Student: The target is the RNA polymerase alpha subunit C-terminal domain-containing protein from Holdemania massiliensis.

Target sequence: MREVVKKQKRDGKQYAAQEAAWMKALISVSDQSFLTSVLAYVKQKQLFLQRKTVWLKQRNRSEAAEFEALLQLLNAVQSRLETHICLLEQNATASRLGRQFCRRCQERSLNLRQLSECSYFTLSDLIRIERGDYEMLDSLDIEHLIELAGLNSLEELMQD

Starting minibinder: MKNLTPEQVKARRRRLAKDNLAYFDRVEAQEERAERDGEPYVPSPFSDEEIARDREHAEEIAA

A model of the two together, with the target as the first chain:
């Protein structure tokens, strides 16, 4: 009994370090299709481990503890992976204003560096706006953006 | 374009520069936490060199 508990505790510590290493590698990945495939694989392994754990517990087999530790590892990885995919999806739906602004300027063959040179926005400001971070802008700043795009109104900017 | 004096433009540059300084601090803190703990984050679009240059420029504008 005590030796099984010590093994479980040691296995849990080992898997915690392994979880951190795996997530460190995964959080640097932005390919949503790849990450979704990894998530699907993790879920398949979870189902297998869940069934195996139940089968082993019903037979009082000591291997159940090892499968439970692996299942806990995969549960943690799944949770963190789902959060990462959600954040990437939220950024992919970044504010329509920033995307429309950049599209309209591209139609006039102007890049963000050129726009920063003829406005009071820095390149950093314009990159933030492109990514949907524009809460720092007031209505006059937005009017300046519309002017930079060569347009007369926000409604014109937002048209497809 | 219209109706902004040079003083108003300078004030707007200064406000945006201060916001950029705060933004860079938040991004760095978020990245450090996420890397240490293996938690999700959106990667910064800026290199370390770009951030340092932009901070210095923003500080000059904000002063």
């Amino acid at each position: 009994m005590r030796e099984v508990v010590k093994k479980q505790k040691r296995d849990g510590k080992q898997y915690a370090a392994q979880e951190a290493a795996w997530m460190k590698a995964l959080i640097s990945v932005s390919d949503q299709s790849f990450l979704t495939s990894v998530l699907a694989y993790v879920k398949q392994k979870q189902l297998f481990l869940q069934r195996k754990t139940v089968w082993l517990k019903q037979r009082n087999r000591s291997e159940a503890a090892e499968f439970e530790a692996l299942l806990q590892l995969l549960n943690a990885v799944q949770s963190r992976l789902e959060t990462h995919i959600c954040l990437l999806e939220q950024n992919a739906t970044a504010s329509r204003l920033g995307r429309q602004f950049c599209r309209r300027c591209q139609e006039r063959s102007l890049n963000l560096r050129q726009l920063s040179e003829c406005s009071y926005f820095t390149l950093s400001d314009l990159i933030r706006i492109e990514r949907g971070d524009y809460e720092m802008l007031d209505s006059l700043d937005i009017e300046h953006l519309i002017e930079l795009a060569g347009l007369n109104s926000l409604e014109e900017l937002m048209q497809d | 374009m219209k109706n902004l004096t040079p003083e108003q433009v300078k004030a707007r540059r200064r406000r945006l520069a201060k916001d950029n300084l705060a933004y860079f601090d938040r991004v760095e803190a978020q990245e450090e936490r996420a890397e240490r703990d293996g938690e999700p984050y959106v990667p910064s679009p800026f290199s370390d060199e770009e951030i340092a240059r932009d901070r210095e420029h923003a500080e000059e504008i904000a002063a």

Every structure and binding outcome here is a prediction, not a measurement.

Is the interaction likely to be reinforced by M1K/Y23Q? The backbone of M1, in the binder's opening loop, hydrogen-bonds to target E147, and Y23 in helix 1 rests against target R128.

Tutor: No, likely undermined, so the starting design remains the current lead. The variant has no reliable pose. Losing the ring against R128 may matter, but the swaps cannot be separated.

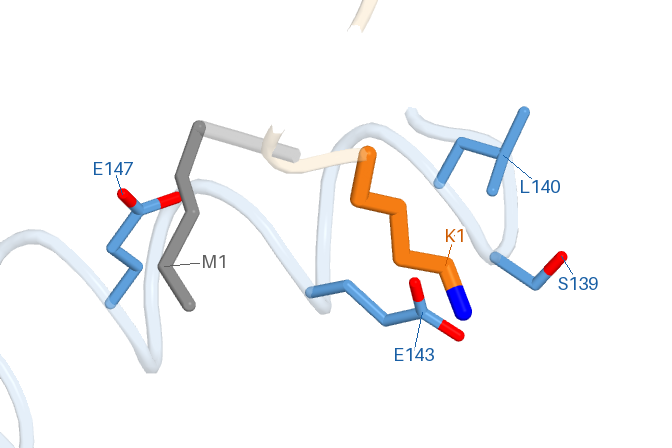
M1K overlaid on the earlier pose near target L140, E143 and E147, with the old side chain gray, the new one orange and target residues blue. The close-ups each come from a single predicted structure, whose polar contacts are dashed; the text counts only contacts that most of the models share.

Student: Would R12K/A58Y leave binding unaffected? R12 in helix 1 touches target Y120 and L140 and forms salt bridges with D138 and D141. A58 in helix 2 has no steady contact.

Tutor: No, predicted binding rises, and this becomes the current lead. K12 keeps only Y120, and binder P43 loses its backbone hydrogen bond to target R131, but Y58 reaches target S124. The added aromatic surface may outweigh those losses.

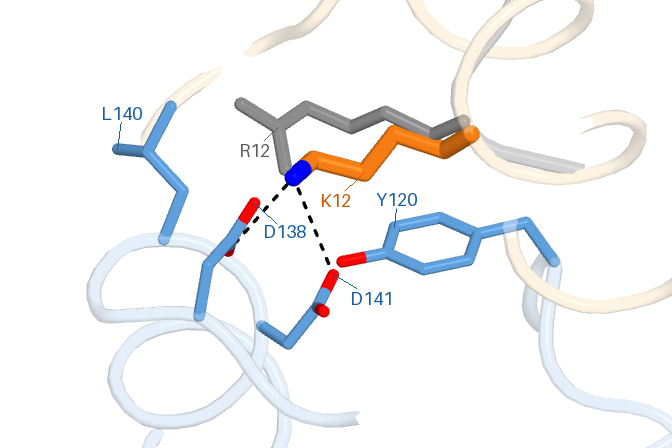
R12K beside target Y120, D138, L140 and D141.

Student: Would R15A/Y58F bind better or worse than the current lead? R15 in helix 1 pairs with target D138 and D141, while Y58 touches target S124.

Tutor: Far worse, by prediction. A15 makes no steady contact, while F58 lies against target T122 and S124. Since the ring still packs, the missing salt bridges seem the likelier cause.

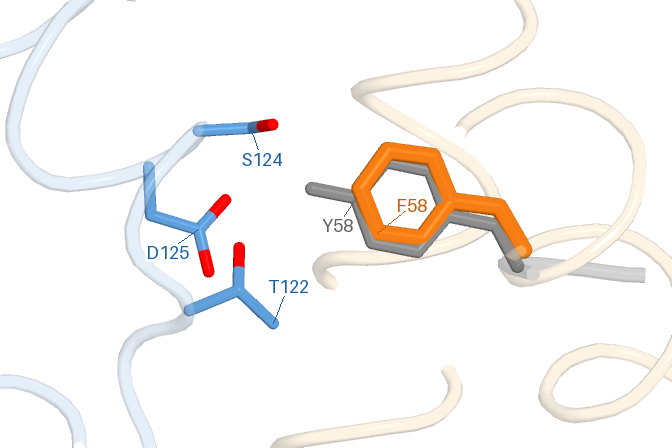
Y58F beside target T122, S124 and D125.

Student: How does R13L/D37S, both in helix 1, affect affinity? R13 hydrogen-bonds to the backbone of target S119 and leans on Y120. D37 grazes target R80.

Tutor: Predicted affinity decreases sharply, and no dependable pose emerges. Leucine's side chain cannot donate arginine's hydrogen bond, which may contribute.

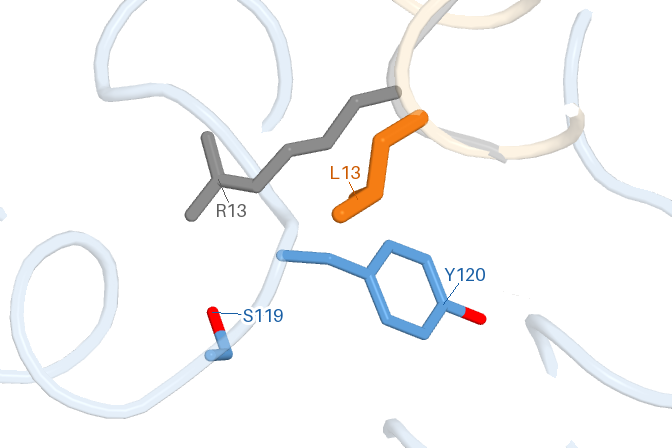
R13L overlaid on the earlier pose beside target S119 and Y120.

Student: Would R13Q/R15W compromise the binder's hold? It replaces the arginine at target S119 and Y120 and the one at target D138 and D141.

Tutor: Yes, severely, the prediction suggests, and the binder's placement is uncertain. Removing two positive charges, one facing an acidic patch, is a plausible cause.

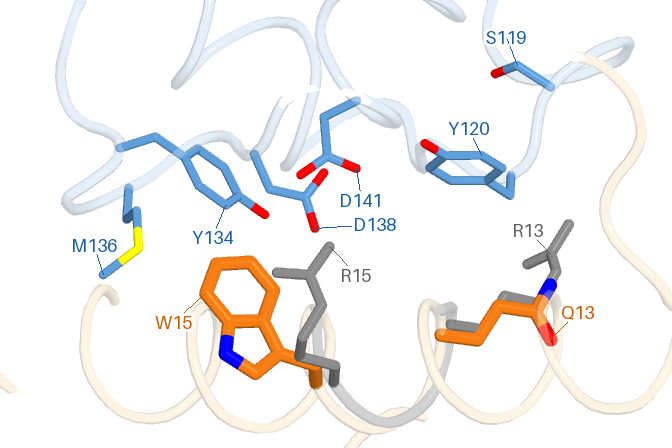
R13Q/R15W near target S119, Y120, D138 and D141.

Student: Is L16I/Y58S expected to enhance or reduce affinity? L16 in helix 1 nestles against target Y120, F121 and D125, and Y58 meets target S124.

Tutor: Expected to reduce it greatly, with no trustworthy pose. Isoleucine branches nearer the backbone and may fit poorly, while serine gives up the ring's surface.

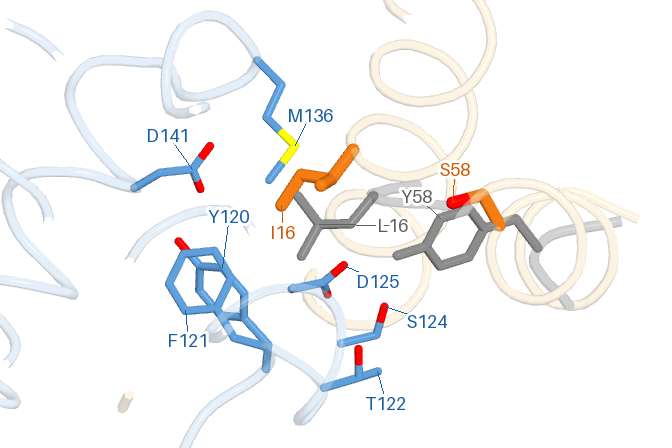
L16I/Y58S near target Y120, F121, S124 and D125.

Student: Is A34V/E35Q likely to reinforce the interaction? Neither helix 1 residue steadily touches the target.

Tutor: No, it is predicted to undermine it. V34 still has no steady contact and Q35 only brushes target K24, so the contacts don't explain the drop. Valine's lower helix propensity might play a part.

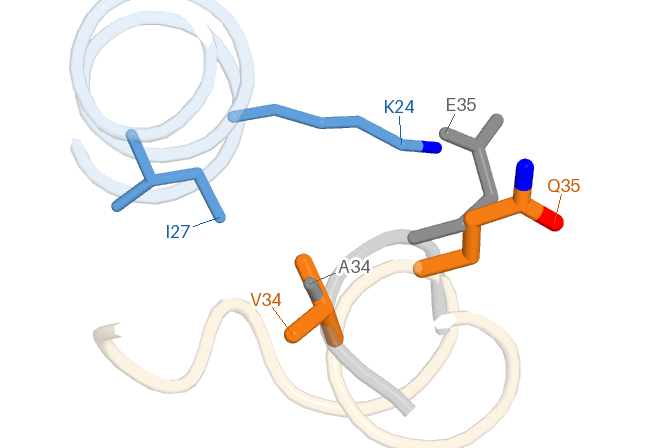
A34V/E35Q near target K24 and I27.

Student: Is it true that K2L/V9I would leave binding unaffected? K2, in the opening loop, hydrogen-bonds through its backbone to target E147. V9 in helix 1 touches target Y120.

Tutor: No, modelled binding rises, making this the current lead. L2 lies against target H144 and E147, I9 keeps Y120, and binder D37 gains a backbone hydrogen bond to target R80. Better nonpolar packing may explain it, though neither swap is tested alone.

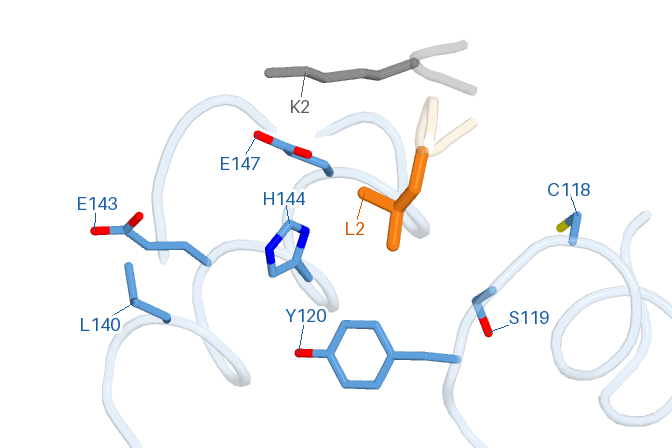
K2L near target Y120, L140, H144 and E147.

Student: Would L16F/E35R bind better or worse? L16 now contacts target F121, D125 and L137, and E35 skims target K24.

Tutor: Much worse than the current lead, as computed, and without a convincing pose. Both variants replacing L16 fare badly, hinting that this spot suits leucine's shape, but each carries a second swap.

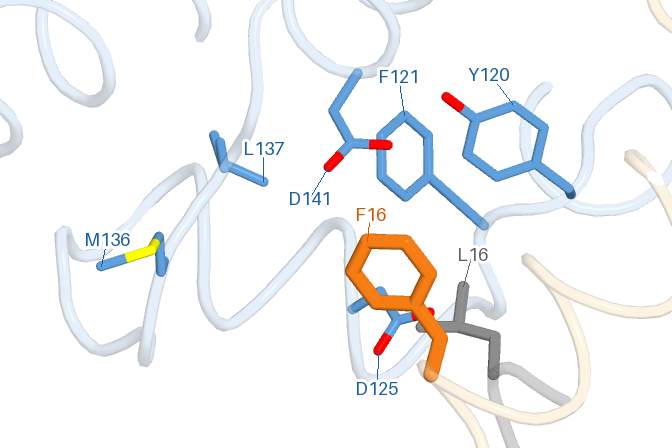
L16F among target Y120, F121, D125 and L137.

Student: What does N20T/F24L do to affinity? In helix 1, N20 touches target M136 and F24 rests on target R128.

Tutor: Nothing discernible in the prediction, so the current lead stays. Both new residues graze R128, and T20 also brushes M136. Binder P45 gains a backbone hydrogen bond to target R131, while L16 loses target D125 and D54 loses its bond to target S124. These shifts may roughly cancel.

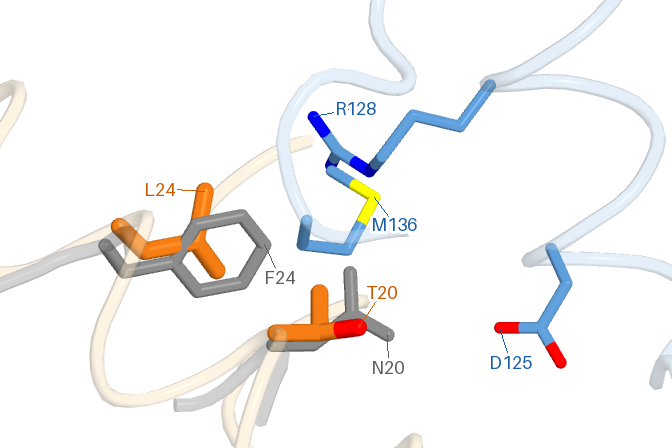
N20T/F24L near target D125, R128 and M136.

Student: Would F24N/E39T compromise the hold? F24 sits against target R128, and E39, in the connecting loop, lightly touches target I27 and R80.

Tutor: Yes, the modelled hold weakens greatly. N24 hydrogen-bonds to R128, and T39 only grazes I27. Other contacts rearrange, with binder L16 trading target D125 and L137 for Y120. Since leucine seems tolerated at 24, that position may need nonpolar bulk.

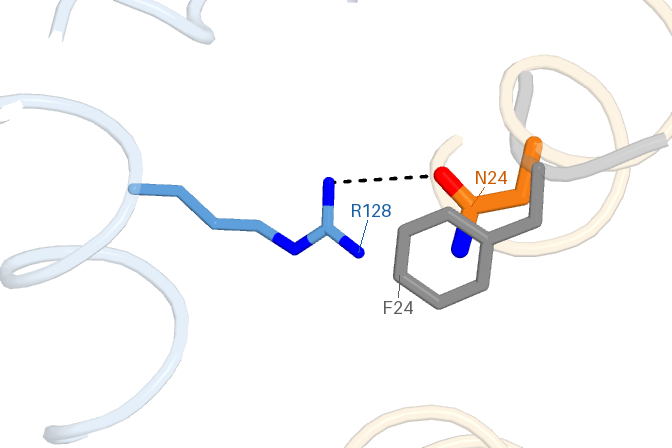
F24N beside target R128.

Student: Should Y41N/P45S enhance or reduce affinity? In the connecting loop, Y41 covers target I27 and P45 just reaches target R131.

Tutor: It is expected to reduce it. N41 merely skims target I27 and H84, though the S45 backbone hydrogen-bonds to R131. That bond may not repay the loss of ring packing and proline's stiffness.

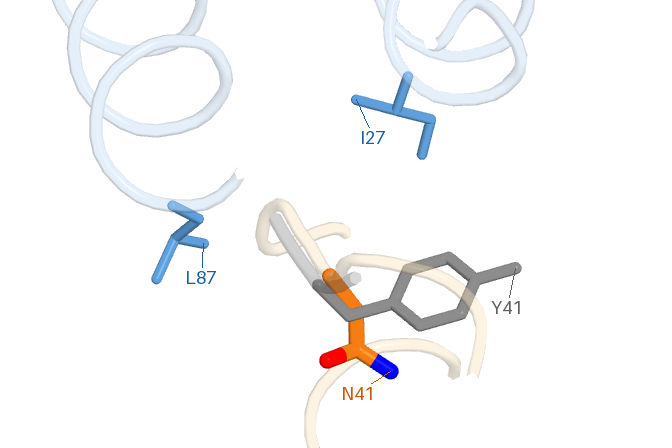
Y41N near target I27 and L87.

Student: Is G38E/D54Q likely to strengthen the interaction? The backbone of loop residue G38 hydrogen-bonds to target R80. D54 in helix 2 hydrogen-bonds to target S124 and forms a salt bridge with R128.

Tutor: No, it is predicted to weaken it badly, leaving the pose unresolved. Glutamine lacks the charge for that bridge, and the turn may need glycine's backbone freedom.

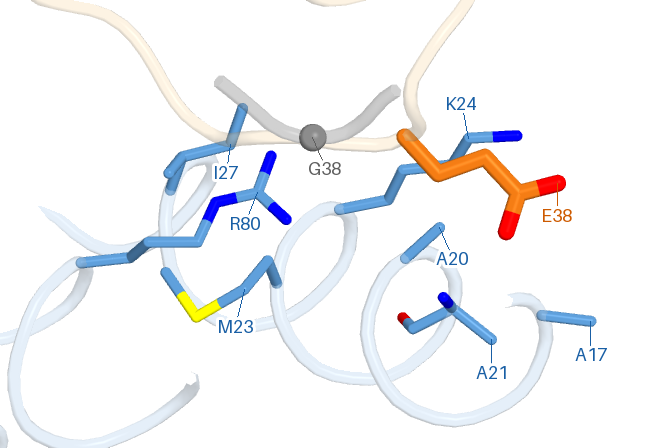
G38E overlaid on the earlier pose near target K24, I27 and R80.

Student: Would F24W/V42I leave binding unchanged? F24 contacts target R128, and loop residue V42 sits against target L87 and N91.

Tutor: No, computed binding drops steeply. Both side chains grow, so crowding is possible, but there is no reliable pose to show it.

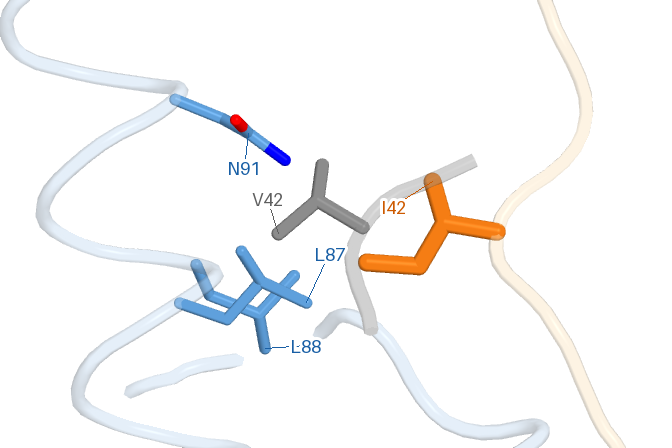
V42I beside target L87, L88 and N91.

Student: Would K12R/Y58H bind better or worse? K12 touches target Y120. Y58 now lies against target D125, hydrogen-bonding to its side chain and backbone.

Tutor: Far worse, by prediction. R12 regains target L140, D138 and D141, while H58 shifts to touch and hydrogen-bond with target T122. Despite further gains elsewhere, binder I9 loses target Y120, and R13 loses its bonds to the target backbone at S116 and S119. Extra salt bridges apparently cannot replace these contacts and the tyrosine's.

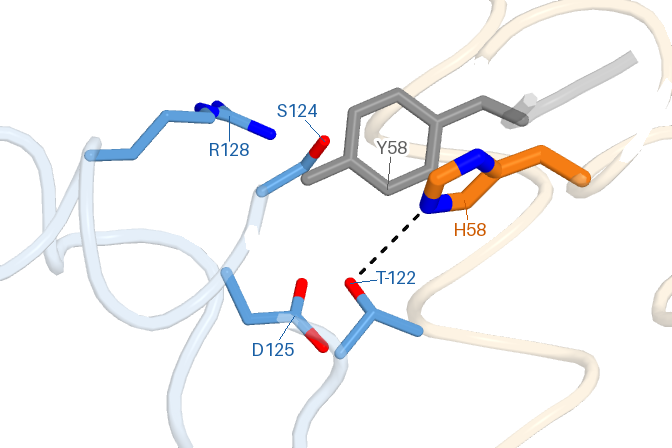
Y58H near target T122, S124, D125 and R128.

Student: What is the effect of Y23E/D37E on affinity? Y23 now hydrogen-bonds to target D133 and lies across D133, E135 and M136. The D37 backbone bonds to target R80.

Tutor: Predicted affinity decreases greatly. Neither glutamate holds a steady contact, and binder R13 and L16 lose some partners too. The acidic patch probably repels E23, though D37E may share the blame.

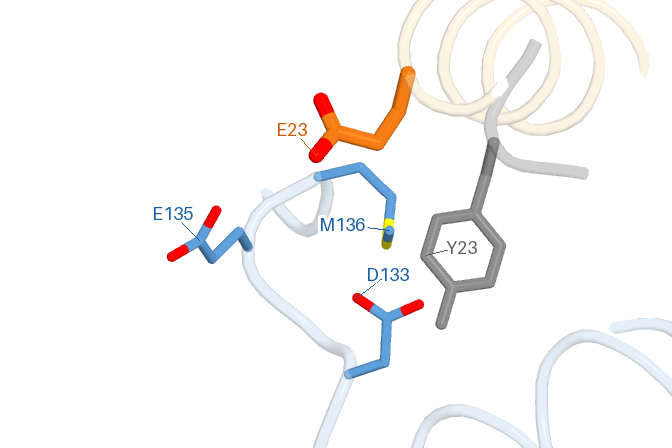
Y23E beside target D133, E135 and M136.

Student: Which design is best overall?

Tutor: The one carrying K2L/V9I/R12K/A58Y, predicted to bind far better than the start, with a confidently modelled interface.

Final sequence: MLNLTPEQIKAKRRRLAKDNLAYFDRVEAQEERAERDGEPYVPSPFSDEEIARDREHYEEIAA

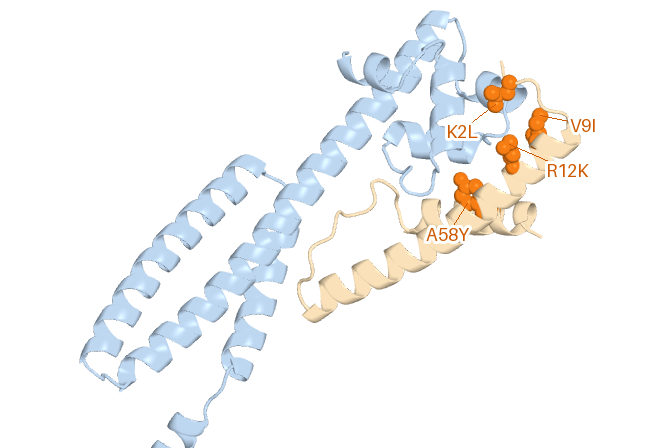
The final complex, with the target pale blue, the binder pale orange and side chains that differ from the start as orange spheres.

Student: What does this target want from a binder?

Tutor: The swaps come in pairs, so individual preferences are inferences. The predictions favor nonpolar side chains at binder positions 2 and 9, against target H144 and Y120, with lysine sufficient at 12. Along helix 1, they favor arginine at 13 for the target backbone around S119, arginine at 15 for target D141, leucine at 16 against target F121, tyrosine at 23 by target D133, and phenylalanine or leucine at 24.

In the loop, they favor keeping G38 by target R80, Y41 on target I27 and V42 on target L87. In helix 2, they favor aspartate at 54 for target S124 and R128, and tyrosine at 58 for target D125.

They disfavor removing the arginines at 13 and 15, reshaping L16, placing an acid at 23, making 24 polar or bulkier, and trading ring packing for an isolated hydrogen bond.